The target is a transcriptional regulator of the PadR-like family, from the Terrabacteria group: MNTQFKKGIIELCVLKIVSNKDMYGFEVIENISKEIAVNENTIYPILRRLTKQDFFETYTESMSIGAPRKYYKITDTGLTHLHEAEVEWSSFLESVSRVLGGHSYEN

The starting binder is a nanobody (VHH): QLQLVESGGGLVQAGGSMRLSCAASGSIKGKVMGWHRQAPGKQRELVAAIVALVLAYDDSVKGRFTISRDNTKNTVYLQMNSLKVEDTAVYYCARRDFDNLNADYWGQGTQVTVSS

The predicted pose of the binder on its target:
């Protein structure tokens, strides 16, 4: 998959999964990994960028075992961005699938 | 070699529903999966596509058709509701690897016929 295309799809998935439930970083990795191959080197830069853009806010929760967990929560601005991105990426996926699939069999 | 096998086609009355399945011989996780259709005398056209949590539909089927997948079964589905005579076509399942943009995989197709 083209690196920029794949990165954009993963970013949309991150927004969508966190919109359903507040998540800590590894939980995001676990859930996205069900759909597409990812790791911490892919997911943590996305979480950091989306937080810097005010699409997420964070809070820390102490754990009885292990290190404290940093949770990501989608903001109202993030929800608006998610909706717009869903429309844009769905339209882009349609266009790419039409062009790539159609060109293989047009004549 | 990846193989895609469509099933579930047949004859259905207008206004009816039908579910197509596409069984893949290999992993579909993280791949662009799609349904295309070809009516007699027409070019093959996109119906729906899915990658990860992103879905896309041709305008002619929005609100009536739903693409989905089960990564554990390597199977893609097309739920078709409120079928119209214009939906009559051979439906093809496709997989594309965006890591290799020249790699396309197509099934042999399944006939869907919508009678009035």
């Amino acid at each position: 998959m083209n690196t920029q295309f794949k990165k954009g799809i993963i970013e949309l998935c991150v927004l969508k999964i966190v919109s359903n439930k507040d998540m800590y970083g590894f939980e995001v990795i676990e859930n996205i990994s069900k759909e597409i191959a990812v790791n911490e080197n892919t997911i943590y830069p996305i979480l950091r960028r989306l937080t810097k853009q005010d699409f997420f806010e964070t809070y820390t929760e102490s754990m009885s075992i292990g290190a404290p967990r940093k949770y990501y929560k989608i903001t109202d601005t993030g929800l608006t961005h998610l909706h717009e991105a869903e429309v844009e990426w769905s339209s882009f996926l349609e266009s790419v699938s039409r062009v790539l699939g159609g060109h293989s069999y047009e004549n | 070699q990846l193989q895609l096998v469509e099933s579930g086609g047949g004859l259905v009355q207008a206004g009816g529903s039908m579910r197509l399945s596409c069984a893949a011989s290999g992993s579909i996780k993280g791949k662009v999966m799609g349904w295309h259709r070809q009516a007699p005398g027409k070019q093959r056209e996109l119906v729906a596509a899915i990658v990860a949590l992103v879905l896309a539909y041709d305008d002619s089927v929005k609100g009536r058709f739903t693409i989905s997948r089960d990564n554990t079964k390597n199977t893609v589905y097309l739920q078709m509701n409120s079928l119209k005579v214009e939906d009559t076509a051979v439906y093809y399942c496709a997989r594309r690897d965006f890591d290799n943009l020249n790699a396309d995989y197509w099934g042999q197709g399944t006939q869907v016929t919508v009678s009035s």

The site is mostly helical. Target residues F5, I9, L12, W89, L93, V96 and L100 offer a hydrophobic surface, joined by I36 from a loop, with the charged K6, E35, E94 and R98 alongside. Numbering runs sequentially along each chain and follows no antibody scheme. None of these binders has been made or assayed; all structures and outcomes are predictions.

## Mutant 1: K29V, L55T

Binder K29, in CDR1, hydrogen-bonds to the backbone of target S33 and lies against K34, E35 and I36. In CDR2, the backbone of L55 bonds to target S90. The mutant comes out ahead in the prediction, and both mutations carry forward. V29 touches only target I36, while T55 keeps the backbone bond. A nonpolar neighbor may suit I36, but either mutation could be responsible.

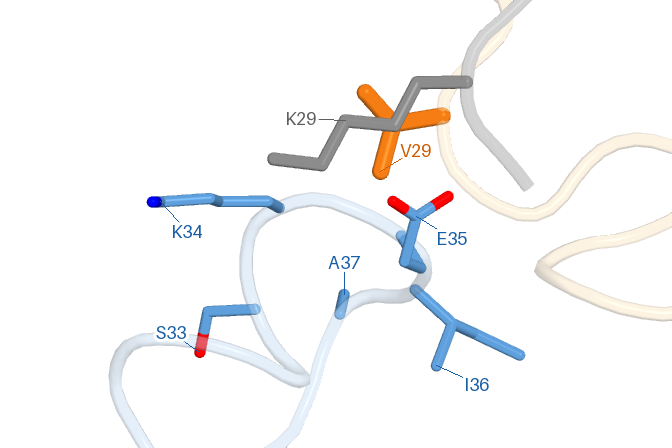
K29V beside target S33 to A37, with the old side chain gray, the new one orange and target residues blue. Dashes in these pictures mark polar contacts in a single prediction; the discussion ignores those that don't recur across predictions.

## Mutant 2: V29K, G30W, A56S

Binder V29 touches target I36, G30 shares a backbone hydrogen bond with target E35, and A56 in CDR2 rests on target L93 and E94. The prediction puts this mutant far behind the best design so far. K29 makes little contact, W30 reaches target K6, I9, I10 and I36 but loses the backbone bond, and S56 bonds to target S90. Tryptophan may distort CDR1, though its effect is not isolated.

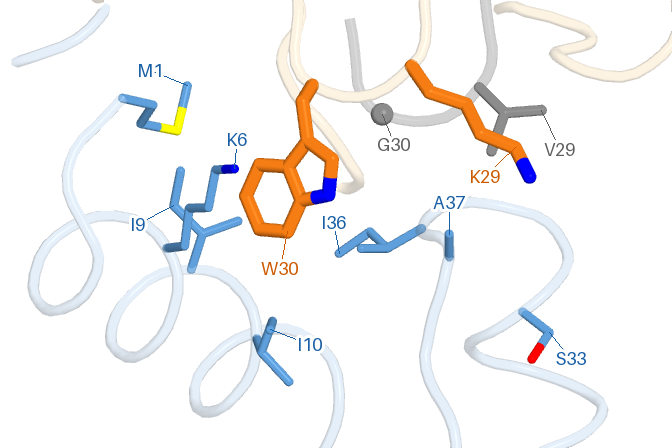
G30W and V29K near target K6, I9, I10, S33 and I36.

## Mutant 3: I50V

I50, in CDR2, only grazes target L93. The mutant comes out level in the prediction and is not kept. V50 is equally peripheral, so the missing methyl group probably matters little.

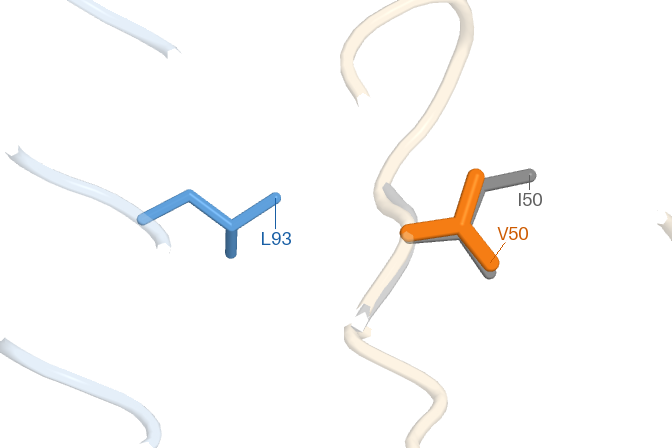
I50V beside target L93.

## Mutant 4: A56L

Binder A56 holds its methyl group against target L93 and E94. With leucine there, the design comes out far behind. The prediction settles on no reliable binding arrangement, which suggests there is too little room against this helix for a large side chain.

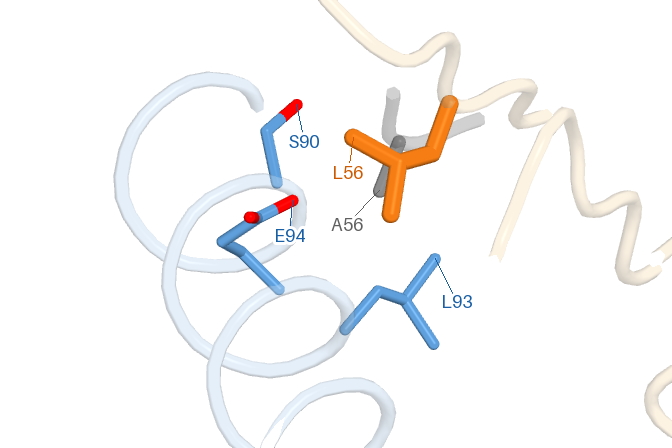
A56L with target S90, L93 and E94.

## Mutant 5: I50V, A56V, N102F

Binder A56 sits on target L93 and E94, while I50 and the CDR3 residue N102 just brush target L93 and L100, respectively. This combination falls far behind, with no dependable model of the complex. Since I50V alone is neutral and A56L is costly, crowding at 56 is a reasonable suspect, though N102F may contribute.

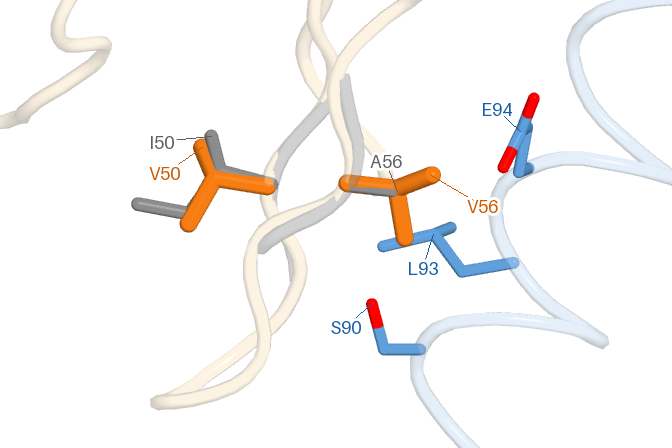
A56V and I50V laid onto the earlier pose, near target S90, L93 and E94.

## Mutant 6: V32L

V32, in CDR1, lies at the edge of contact with target F5, L93 and S97. Leucine comes out behind in the prediction. L32 now presses on target L93 and binder A56 gains target S90, but binder V51 loses target I9. The extra bulk may shift CDR2 in its seat.

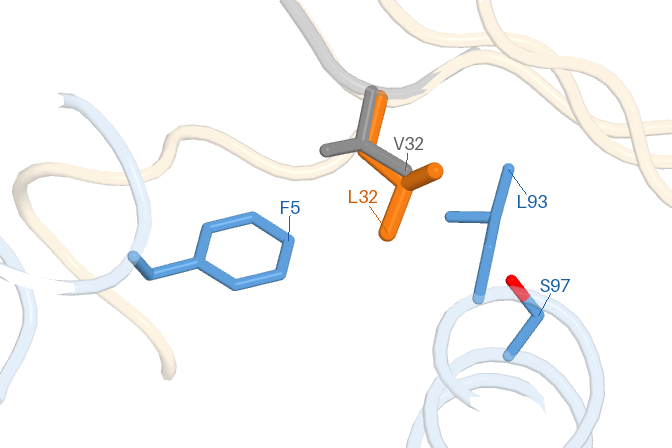
V32L among target F5, L93 and S97.

## Mutant 7: I50D, Y57F, F98Y

Binder I50 and Y57 skim target L93 and E94, respectively. F98, in CDR3, contacts target F5, K6, I9 and I36 and bonds backbone to backbone with M1. The mutant lands far behind, and its placement on the target is uncertain. A charge at 50 or a hydroxyl at 98 could be costly in nonpolar surroundings.

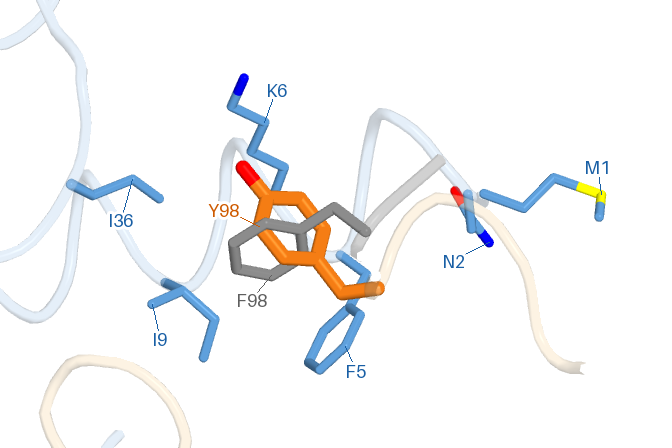
F98Y laid onto the earlier pose, near target F5, K6, I9 and I36.

## Mutant 8: V51F, R96L, D99F

V51 in CDR2 bridges target I9 and L93. In CDR3, R96 leans on target L100, and D99 hardly reaches target M1. Together the mutations come out far behind and yield no trustworthy complex. Phenylalanine may overfill the space at 51, but the effects cannot be separated.

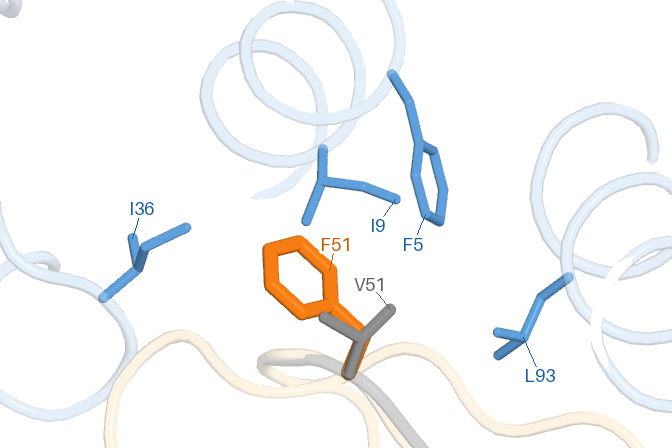
V51F laid onto the earlier pose, among target F5, I9, I36 and L93.

## Mutant 9: F98Q

Binder F98 lies against target F5, K6, I9 and I36. Glutamine puts the design behind in the prediction. Q98 keeps the backbone bond to target M1 but loses the packing, which suggests that nonpolar contact is what this side chain contributes.

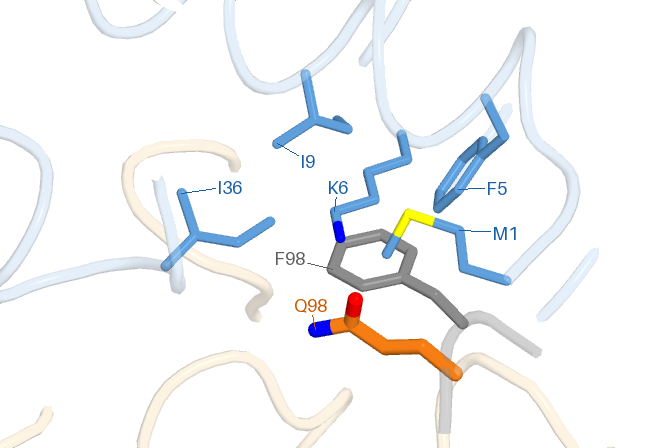
F98Q with target M1, F5, K6, I9 and I36.

## Mutant 10: V54H, Y57N

V54, in CDR2, nestles among target I9, L12, W89 and L93, while binder Y57 has only slight contact with target E94. The pair comes out far behind, without a well-defined bound position. Polar histidine is probably a poor match for that hydrophobic pocket, although losing the tyrosine may also matter.

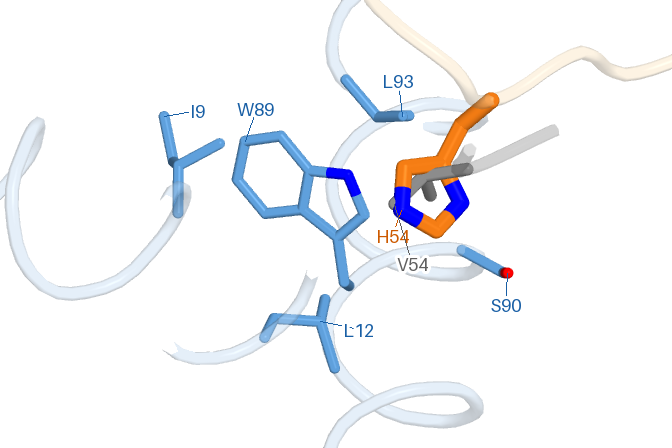
V54H among target I9, L12, W89, S90 and L93.

## Mutant 11: G30H, F98W, L101I

Binder G30 bonds to the backbone of target E35, F98 covers the patch around target F5 and I9, and L101 in CDR3 touches target L100. In the prediction, the mutant trails far behind. No new contacts can be read reliably. Added bulk at both 30 and 98 might crowd the area around target I36.

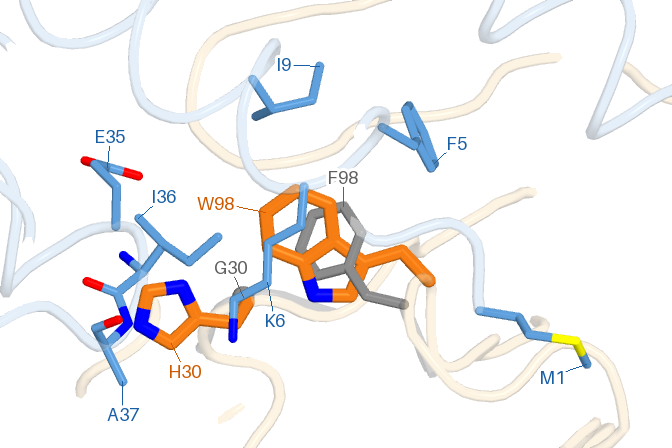
F98W and G30H laid onto the earlier pose, near target F5, I9, E35 and I36.

## Mutant 12: V54M, A56M, F98W

Binder V54 occupies the pocket by target W89, A56 meets target L93 and E94, and F98 contacts target F5, K6, I9 and I36. This mutant ends up far behind, with its docking unresolved. Every replacement is larger, so overpacking is plausible, as with A56L alone.

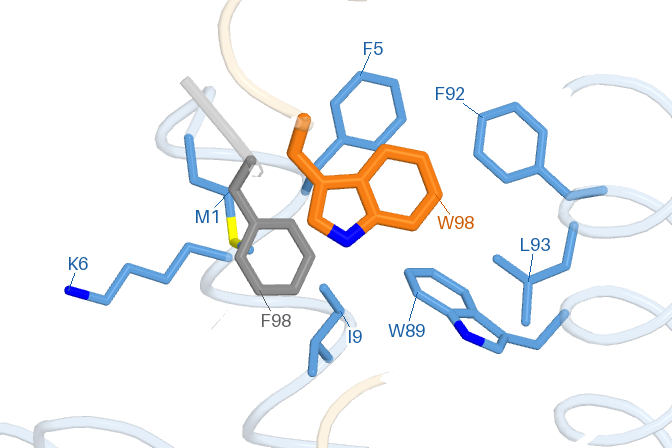
F98W with target residues including F5, K6, I9, W89 and L93.

## Mutant 13: A52R

A52, in CDR2, makes only faint contact with target I9, C13 and E35. Arginine comes out far behind, and no convincing complex emerges. Although target E35 could offer a salt bridge, the space is probably too confined for a long, charged side chain.

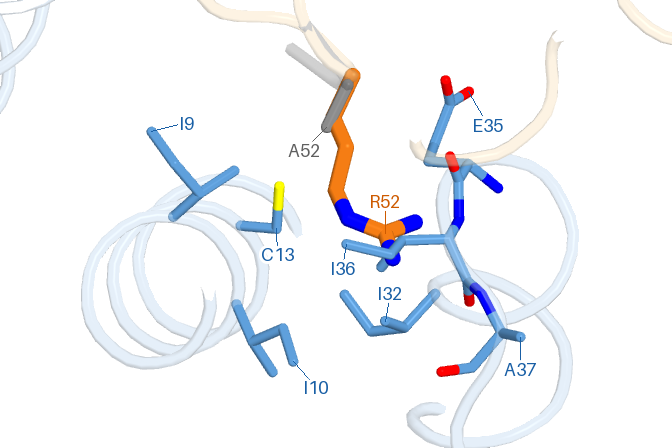
A52R laid onto the earlier pose, near target I9, C13, E35 and I36.

## Mutant 14: F98I

Binder F98 touches target F5, K6, I9 and I36, with a backbone bond to M1. Isoleucine comes out ahead in the prediction, making this the best design so far. I98 keeps those packing partners and rests against M1 in place of the bond, while binder L101 gains target V96. A branched aliphatic group may fit this patch better than a flat ring.

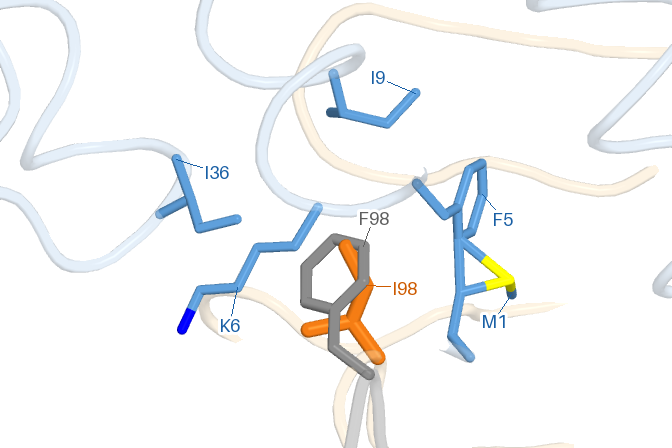
F98I with target M1, F5, K6, I9 and I36.

## Mutant 15: D58I, R96S, L101A

D58, in CDR2, forms a salt bridge with target R98 while sitting near the like-charged E94. Binder R96 touches target L100, and binder L101 touches target M1, V96 and L100. The prediction leaves this mutant far behind. The salt bridge is gone and A101 scarcely reaches L100, though S96 still meets it. New framework contacts from H36 and W106 to target G101 apparently cannot offset the losses.

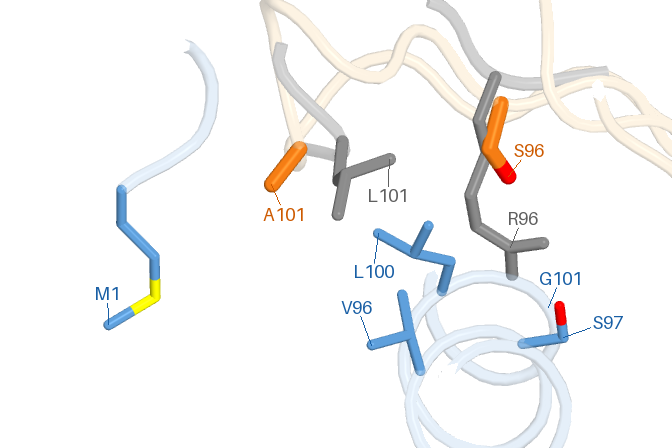
L101A and R96S near target M1, V96, S97, L100 and G101.

## Mutant 16: R96H

Binder R96 lies against target L100. With histidine, the design comes out far behind. H96 retains L100 and adds target S97, and binder A56 gains target S90, so the contacts do not explain the result.

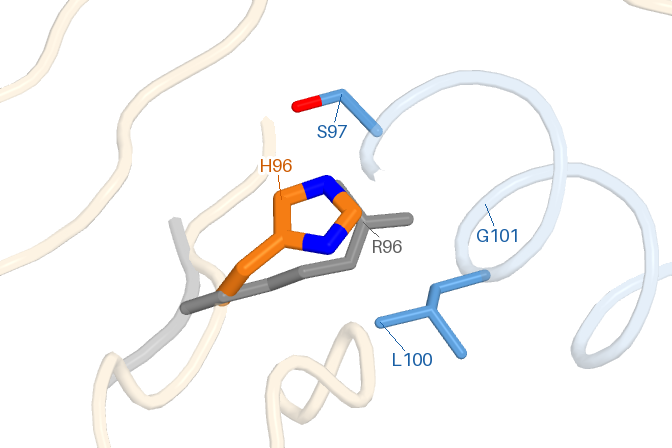
R96H beside target S97, L100 and G101.

## Mutant 17: L101V

Binder L101 spans target M1, V96 and L100. Valine falls behind in the prediction. V101 has no lasting contact with the target, although binder W106 picks up target G101. The side chain seems too short to reach this hydrophobic surface.

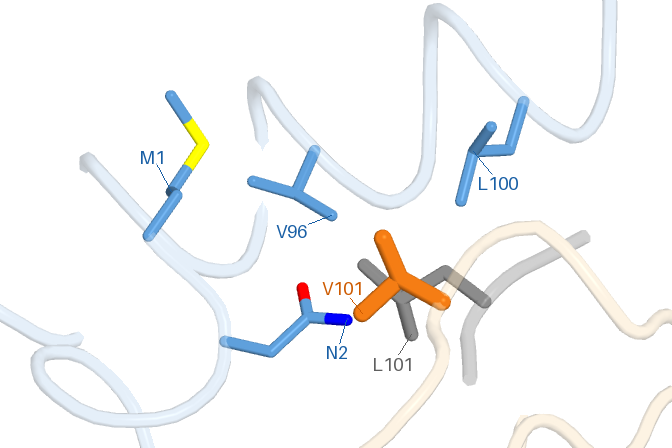
L101V with target M1, N2, V96 and L100.

## Mutant 18: I98E

Binder I98 rests on target M1, F5, K6, I9 and I36. The glutamate mutant comes out behind. E98 makes only a backbone bond to M1, and binder D99 loses a salt bridge with target K6. As with glutamine, a polar group appears unable to replace the hydrophobic packing.

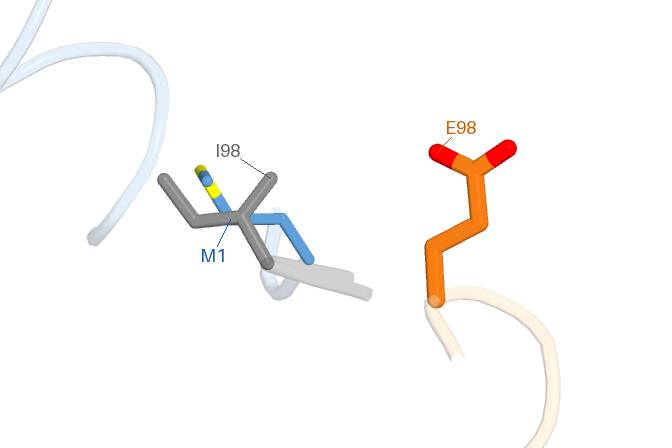
I98E near target M1, with the old binder laid onto the new pose.

## Mutant 19: V29L, I50V, T55R

Binder V29 touches target I36, I50 grazes target L93, and the backbone of T55 bonds to target S90. The prediction puts this mutant ahead, and all three mutations are kept. L29 reaches both target E35 and I36, contacts at 50 and 55 are unchanged, and framework R69 loses a hydrogen bond to the E35 backbone. Leucine's longer reach may help, but it is never tested alone.

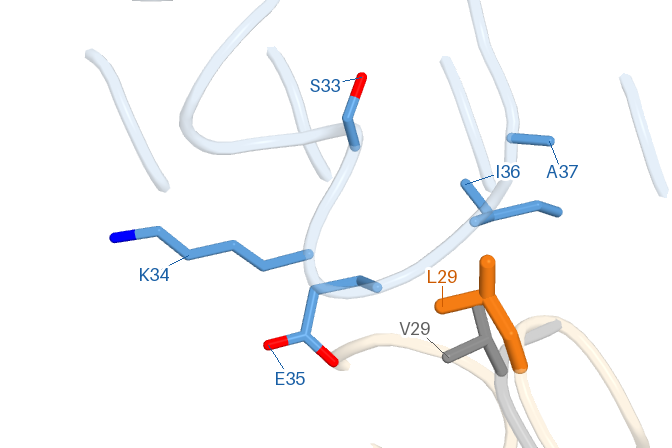
V29L beside target S33 to A37.

## The final design

Mutant 19 is the best overall and comes out far ahead of the start in the prediction. It differs from the start by K29L, I50V, L55R and F98I.

Final sequence: QLQLVESGGGLVQAGGSMRLSCAASGSILGKVMGWHRQAPGKQRELVAAVVALVRAYDDSVKGRFTISRDNTKNTVYLQMNSLKVEDTAVYYCARRDIDNLNADYWGQGTQVTVSS

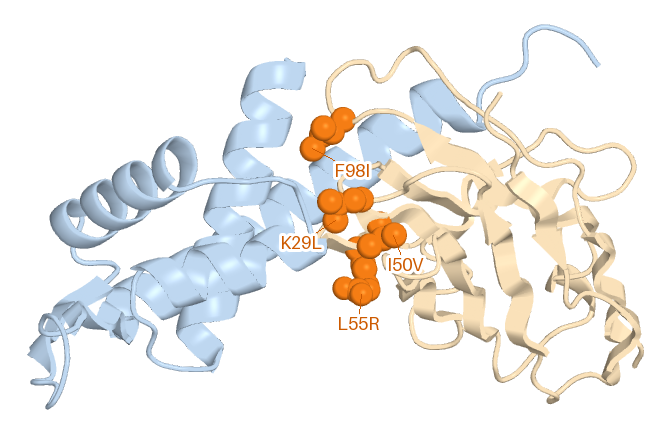
The final complex, with the target pale blue, the binder pale orange and side chains that differ from the start as orange spheres.

## What the target wants

The predictions favor a close hydrophobic fit from CDR2: binder V51 between target I9 and L93, V54 in the pocket by target L12 and W89, and small alanines at 52 and 56. In CDR3 they favor isoleucine at 98, facing target F5, K6 and I9, a leucine at 101 long enough to reach target V96, and arginine over histidine at 96.

Around this core, the favored designs keep the backbone bond from binder G30 to target E35 and the salt bridge from binder D58 to target R98. They also carry an aliphatic residue at 29 beside target I36, though the evidence for all these positions comes from combined mutations. Position 50 accepts isoleucine or valine, and 55 bonds through its backbone with quite different side chains.

The predictions argue against added bulk at binder positions 32, 52 and 56, polar residues at 98 and a shorter side chain at 101. Less certainly, they also disfavor enlarging 30, 51 or 54.